The site on this gammaproteobacterial peroxiredoxin posed a problem of mixed chemistry: a helix bearing nonpolar and aromatic side chains, bordered by acids and lysines. A binder had to cover the greasy part without stranding the polar groups around it. All structures and outcomes here are computed predictions, not assay results.

Target: MTERLLIVVNNSNPHNPCEIVEPIYNATVAAAMDYHVELIFSGSSGEILVKGVAESILTLKEDKTVYQLIQEAHETGVQIKATKHLTLRWGEELIPEVDDIVGAGYVISEVMGNSTETLCY

Starting 93-residue minibinder: GLEAIYQLVAERALELAREKFPKMLKLGLEMIEISLPLAIKLTAKRAMIEVEKELEDPEEKEEVYRIDEEMFQRLMKRVQEVFEKLIAEAKAQ

Here is the predicted structure of the unmutated complex.
Amino acid sequence: MTERLLIVVNNSNPHNPCEIVEPIYNATVAAAMDYHVELIFSGSSGEILVKGVAESILTLKEDKTVYQLIQEAHETGVQIKATKHLTLRWGEELIPEVDDIVGAGYVISEVMGNSTETLCY
Amino acid sequence: GLEAIYQLVAERALELAREKFPKMLKLGLEMIEISLPLAIKLTAKRAMIEVEKELEDPEEKEEVYRIDEEMFQRLMKRVQEVFEKLIAEAKAQ
Repeated sequence: MTERLLIVVNNSNPHNPCEIVEPIYNATVAAAMDYHVELIFSGSSGEILVKGVAESILTLKEDKTVYQLIQEAHETGVQIKATKHLTLRWGEELIPEVDDIVGAGYVISEVMGNSTETLCY
Repeated sequence: GLEAIYQLVAERALELAREKFPKMLKLGLEMIEISLPLAIKLTAKRAMIEVEKELEDPEEKEEVYRIDEEMFQRLMKRVQEVFEKLIAEAKAQ
């Protein structure tokens, strides 16, 4: 079966819920469908993983924060990761749901894996 | 041949859609509707892989790879119709 979904979020504005919610929703639904899902934030999109940021951003319906969506994704089984560059820029202030810090080589290796579907945002 | 293999894949895809929908529904309809294009594509691709793995005849396995873009789009359309029906039923409750 297609067993793995890799979602790389690089170009989404972390403060625009229209842009940031979609990859989180995609990751969560895929995890609920029993896929192995990695959601990797890099570039300016990674600001969403800094403590306090996602808590201040409401979803499109304004009934939840983006942080609540990230928590729900993590509870559903989504592996949430940040690229190494994010730790150099924001240090140790990332949310506890970040499961791993990875380099570009890891991302390329995962993209080239068998049975992997990749989405970029 | 290819048509028979396509029918096996299509049957499996519809089965998978119905099987996975209850778990998706627990997340809420907004999340499902925004993610529906991805769910359709993943379901169709998973069906192709599962059928290919279950076939014993190497020639039949190769026929799965001969499903072209037009056939894949038809497969996705059928999966979409099942998900849309299930969503409509969920909204009626």

The binder's second helix lay across target Y25, N26 and V29 and reached Y35 and E117, while its first helix met target M33 and D34. Each design was compared with the best so far, the working design, and every swap was in the binder.

For E30D with S35N, the predicted outcome was a large loss of affinity. E30 had rested against target Y25 and K61, and S35 had hydrogen-bonded to target N26 and the neighboring backbone. The variant could not be placed reliably, so neither swap could be singled out.

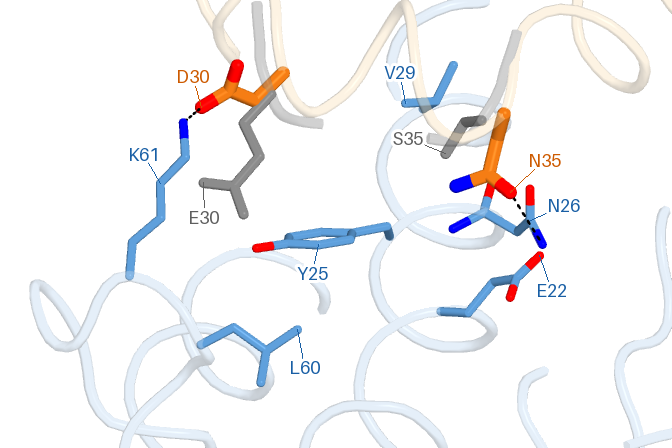
S35N and E30D near target Y25, N26 and K61, with old side chains gray, new ones orange and target residues blue. Throughout, dashed lines are the polar contacts of just the one model drawn; the description keeps to bonds found in a majority of the models.

Modelling placed I32R below the working design. Isoleucine had only grazed target V29, and arginine found no lasting partner. Binder M24 and L27 lost packing on the target helix, suggesting an indirect cost.

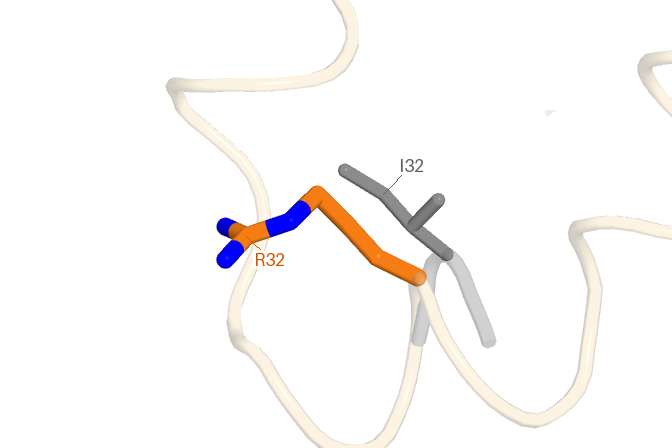
I32R, with no target residue close enough to draw.

The calculation for I34T with K41Y suggested better binding, and this became the working design. Threonine still lay against target Y25. Tyrosine replaced lysine's salt bridge to target E117 with a hydrogen bond and packing, while binder K45 let go of that glutamate. Salt bridges there seemed dispensable, though the credit could not be divided between the swaps.

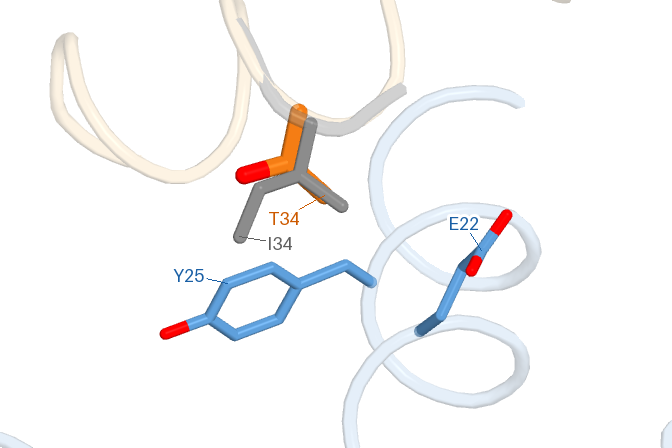
I34T beside target E22 and Y25.

The predicted effect of L27M was weaker binding. Leucine had touched target T28, V29 and A32, whereas methionine kept only T28. The flexible, unbranched chain apparently covered this patch less well.

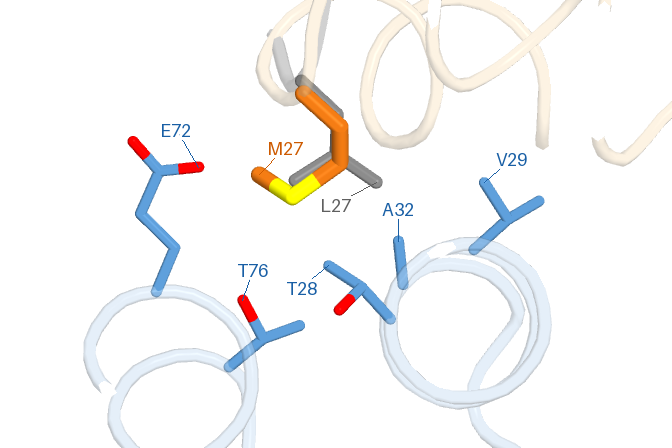
L27M near target T28, V29 and A32.

L38F brought a large predicted loss of affinity. The ring kept leucine's contacts with target N26 and L119 and added L5, but binder S35 lost its hydrogen bond to the target Y25 backbone and binder A39 left target M33. The extra bulk may have unseated the helix.

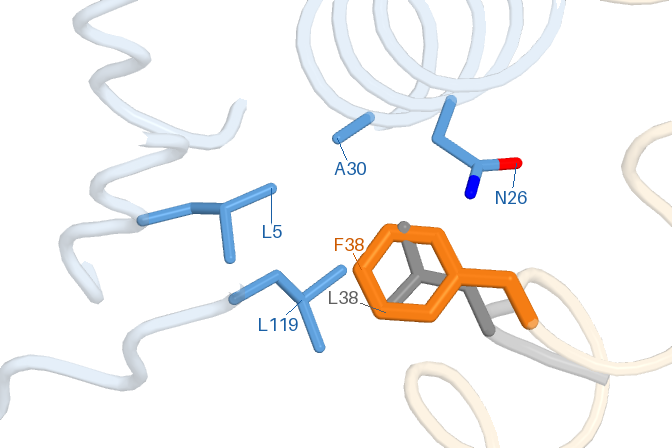
L38F among target L5, N26 and L119.

K20R ranked below the working design in predicted binding. Like lysine, arginine lay on target M33 and paired with D34. Binder M24 slipped off target V29, but the local contacts offered no explanation.

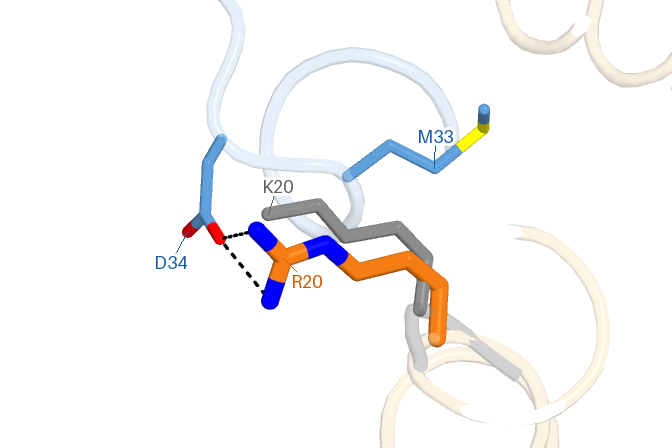
K20R beside target M33 and D34.

Modelling E30L with L42V suggested poorer binding. L30 stayed against target Y25 and K61 and reached E62, but could not form glutamate's salt bridge to K61. V42 kept leucine's contacts with target Y35 and added M33, while binder L38 traded target L119 for L5. Either swap could have been responsible.

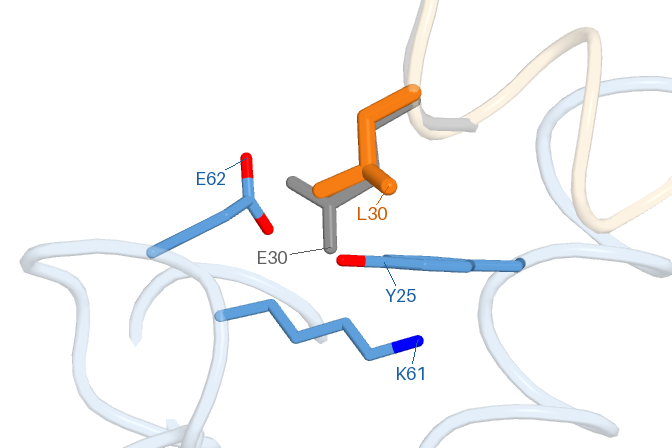
E30L near target Y25, K61 and E62.

L42Y was expected to make binding much weaker. Tyrosine preserved the packing and backbone hydrogen bond with target Y35, reached L5 and hydrogen-bonded to E117. Yet binder K20, M24 and L38 each lost packing, as though making room for the ring had disturbed the wider interface.

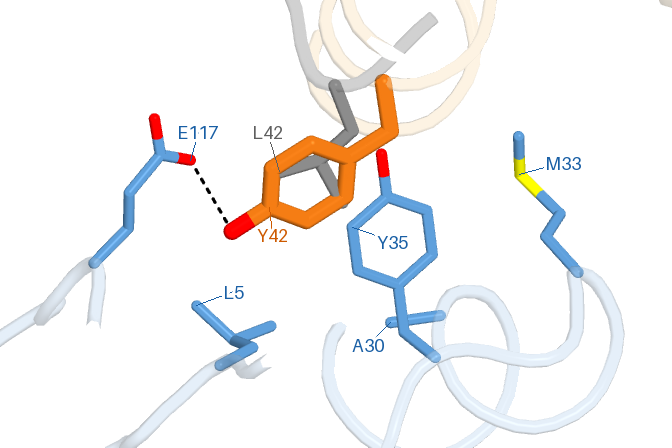
L42Y among target L5, Y35 and E117.

For A39N, the prediction was a gain of affinity, and the swap was carried forward. Alanine had touched target M33; asparagine lay against V29. Binder M24 moved from target M33 to A32, the L27 backbone bonded to target K64, and E30 bonded to target Y25, although binder K23 lost its salt bridge to target D34. The benefit probably came from this resettling, since the new amide showed no hydrogen bond to the target.

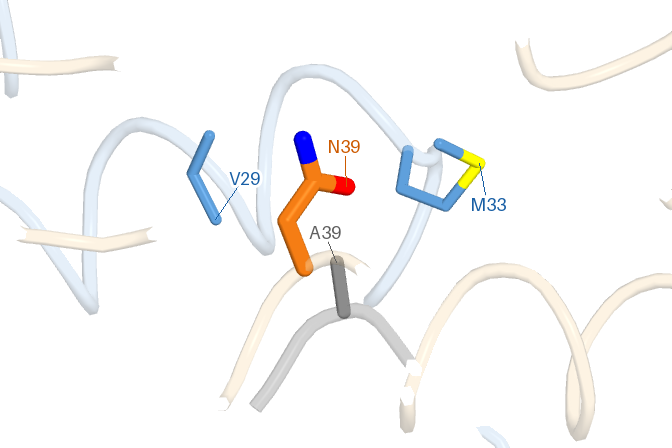
A39N beside target V29 and M33.

The calculation put L42F far below the working design. Phenylalanine held on to target Y35 but exchanged leucine's contact with A30 for L5 and E117, and binder hydrogen bonds to target K64 and the L60 backbone disappeared. With both aromatics faring badly, ring bulk seemed the likelier problem than tyrosine's hydroxyl.

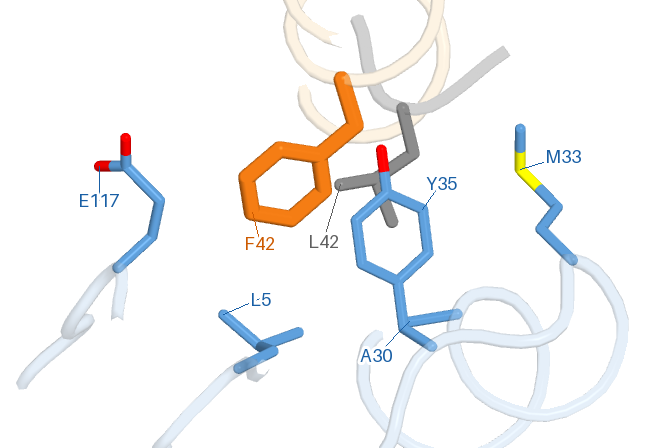
L42F near target L5, A30, Y35 and E117.

Modelling L27H suggested better binding, and it joined the working design. By now leucine sat against target E72, an acid it could not hydrogen-bond to. Histidine supplied that bond, packed on target T28 and E72, and kept the backbone bond to K64, plausibly suiting this polar edge better. Binder R46 also gained contacts with target M33 and D34.

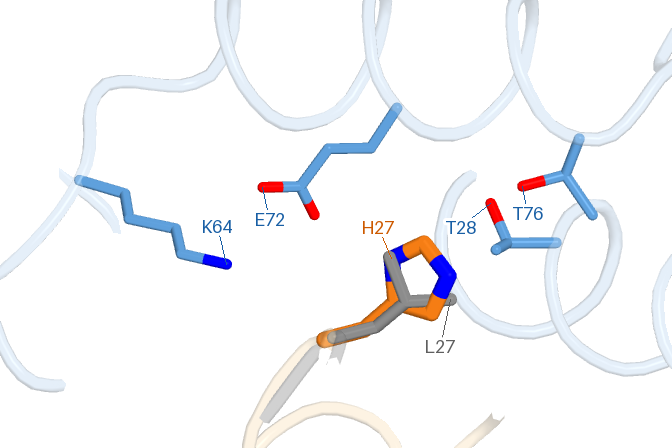
L27H near target T28, K64 and E72.

The computed effect of K45Y was much weaker binding. Lysine had only brushed target Y35, and the variant settled into no trustworthy arrangement, so the contacts left the loss unexplained.

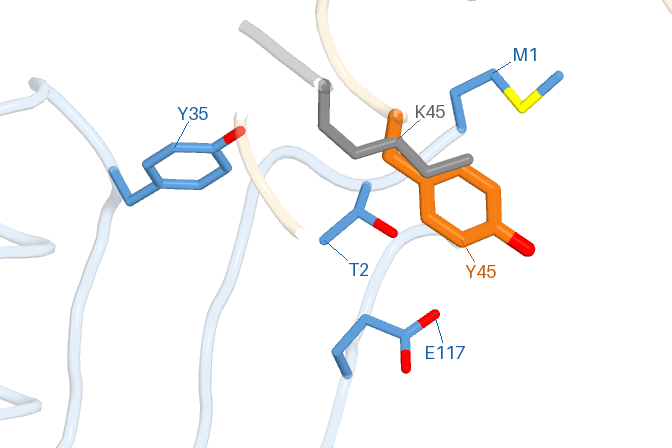
K45Y near target M1, T2, Y35 and E117.

For R46F, the predicted outcome was a steep loss of affinity. Arginine had formed a salt bridge with target E3 and hydrogen bonds to the M33 and D34 backbone, with its own backbone bonded to target Y35. Phenylalanine merely packed on target E3, Y35 and E117, and the binder shifted. A ring has no donors to offer those oxygens, which probably explained the cost.

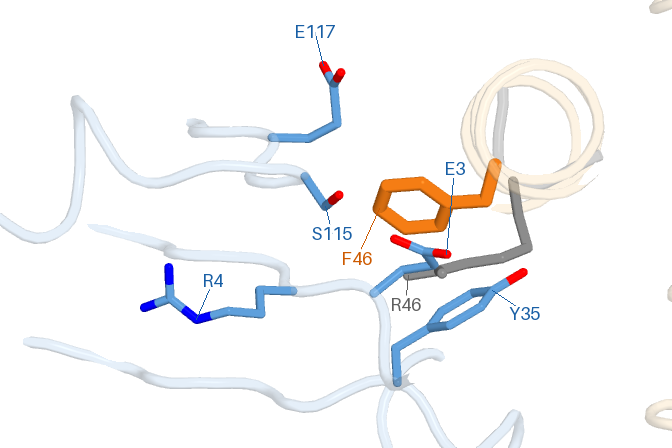
R46F near target E3, Y35 and E117, with the old binder laid onto the new pose.

H27S with L29Q fell far below the working design in predicted binding. Serine still hydrogen-bonded to target E72 but lost histidine's packing and the backbone bond to K64. Position 29 only skimmed target K61 with either side chain. Bonding to E72 alone seemed insufficient, although L29Q may have contributed.

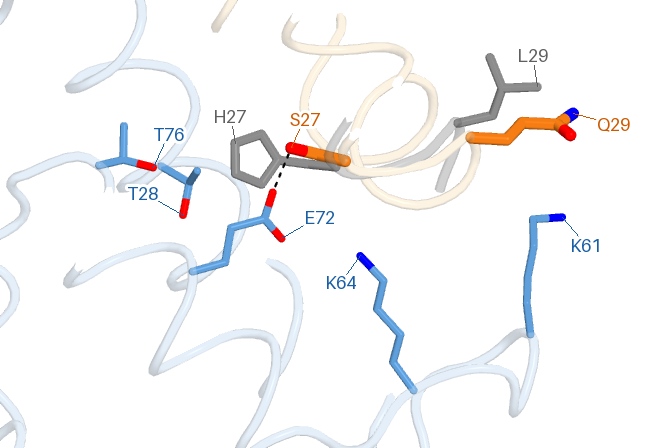
H27S and L29Q near target T28, K61, K64 and E72.

The calculation for R46N suggested far poorer binding. Asparagine made only glancing contact with target M1, E3 and Y35, and arginine's salt bridge and hydrogen bonds were gone. Polarity apparently could not substitute for reach and positive charge.

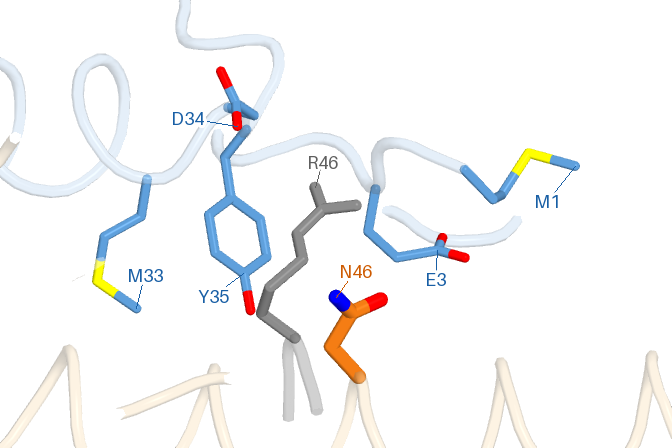
R46N near target E3, M33, D34 and Y35.

T34Q with T43G was expected to weaken binding. Glutamine kept threonine's contact with target Y25 but lost E22, and glycine all but gave up the packing on target M33. Glycine also tends to destabilize helices, though the two swaps were not separated.

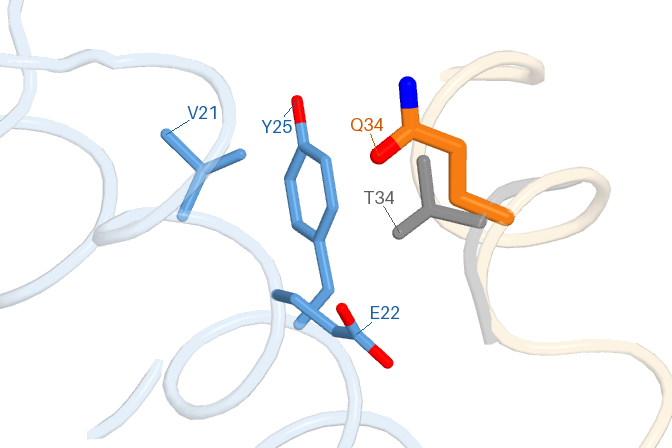
T34Q near target V21, E22 and Y25.

For L38K with M48Q, the prediction was a large loss of affinity. Leucine had packed on target N26 and L119, and methionine on target M1; the variant had no dependable docked position. Making both greasy contacts polar was a plausible cause, but neither swap was isolated.

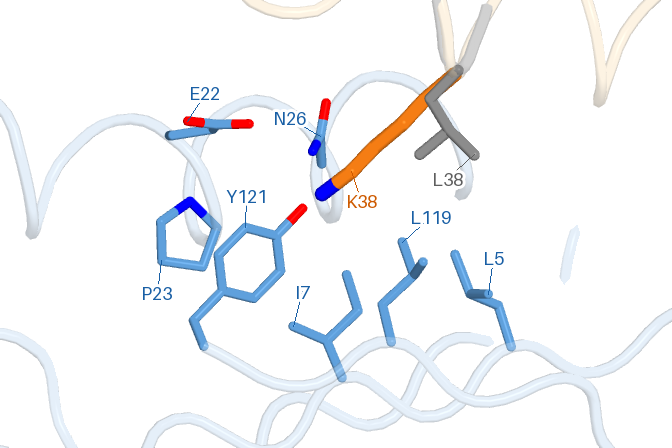
L38K near target L5, N26 and L119, with the variant laid onto the earlier design's pose.

The best design overall combined L27H, I34T, A39N and K41Y. Its interface was modelled confidently, and its predicted binding was far better than at the start.

Final sequence: GLEAIYQLVAERALELAREKFPKMLKHGLEMIETSLPLNIYLTAKRAMIEVEKELEDPEEKEEVYRIDEEMFQRLMKRVQEVFEKLIAEAKAQ

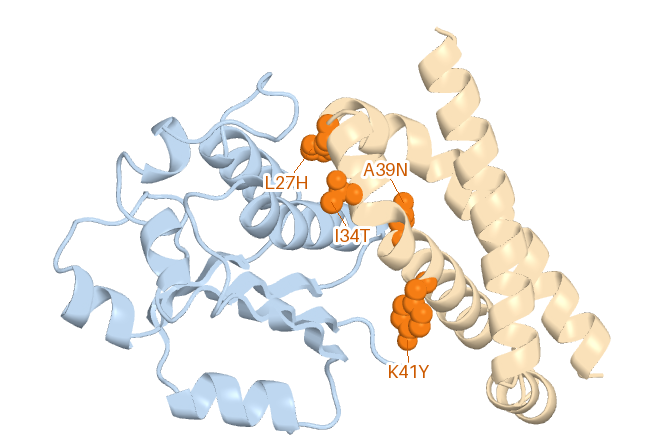
The final complex, with the target pale blue, the binder pale orange and the changed side chains as orange spheres.

In the end, the predictions favored moderately sized side chains across the center of this site. Binder M31, S35 and N39 covered target V29, while leucines at binder 38 and 42 fitted against target L119 and Y35. Aromatic rings at either leucine position were disfavored even though they reached additional target residues.

Around the edge, the predictions favored specific polar partners. The clearest was a long, positive arginine at binder 46, serving target E3 and the M33 and D34 backbone. Histidine at binder 27 both packed and bonded to target E72, and lysine at binder 20 was preferred to arginine beside target D34. Glutamate at binder 30, facing target Y25 and K61, and the T34 and Y41 combination were also favored, though only through paired swaps. The changes to avoid were extra bulk in the center, loss of the arginine's network, and large replacements at fringe positions such as binder 32 and 45, where little contact did not mean freedom to change.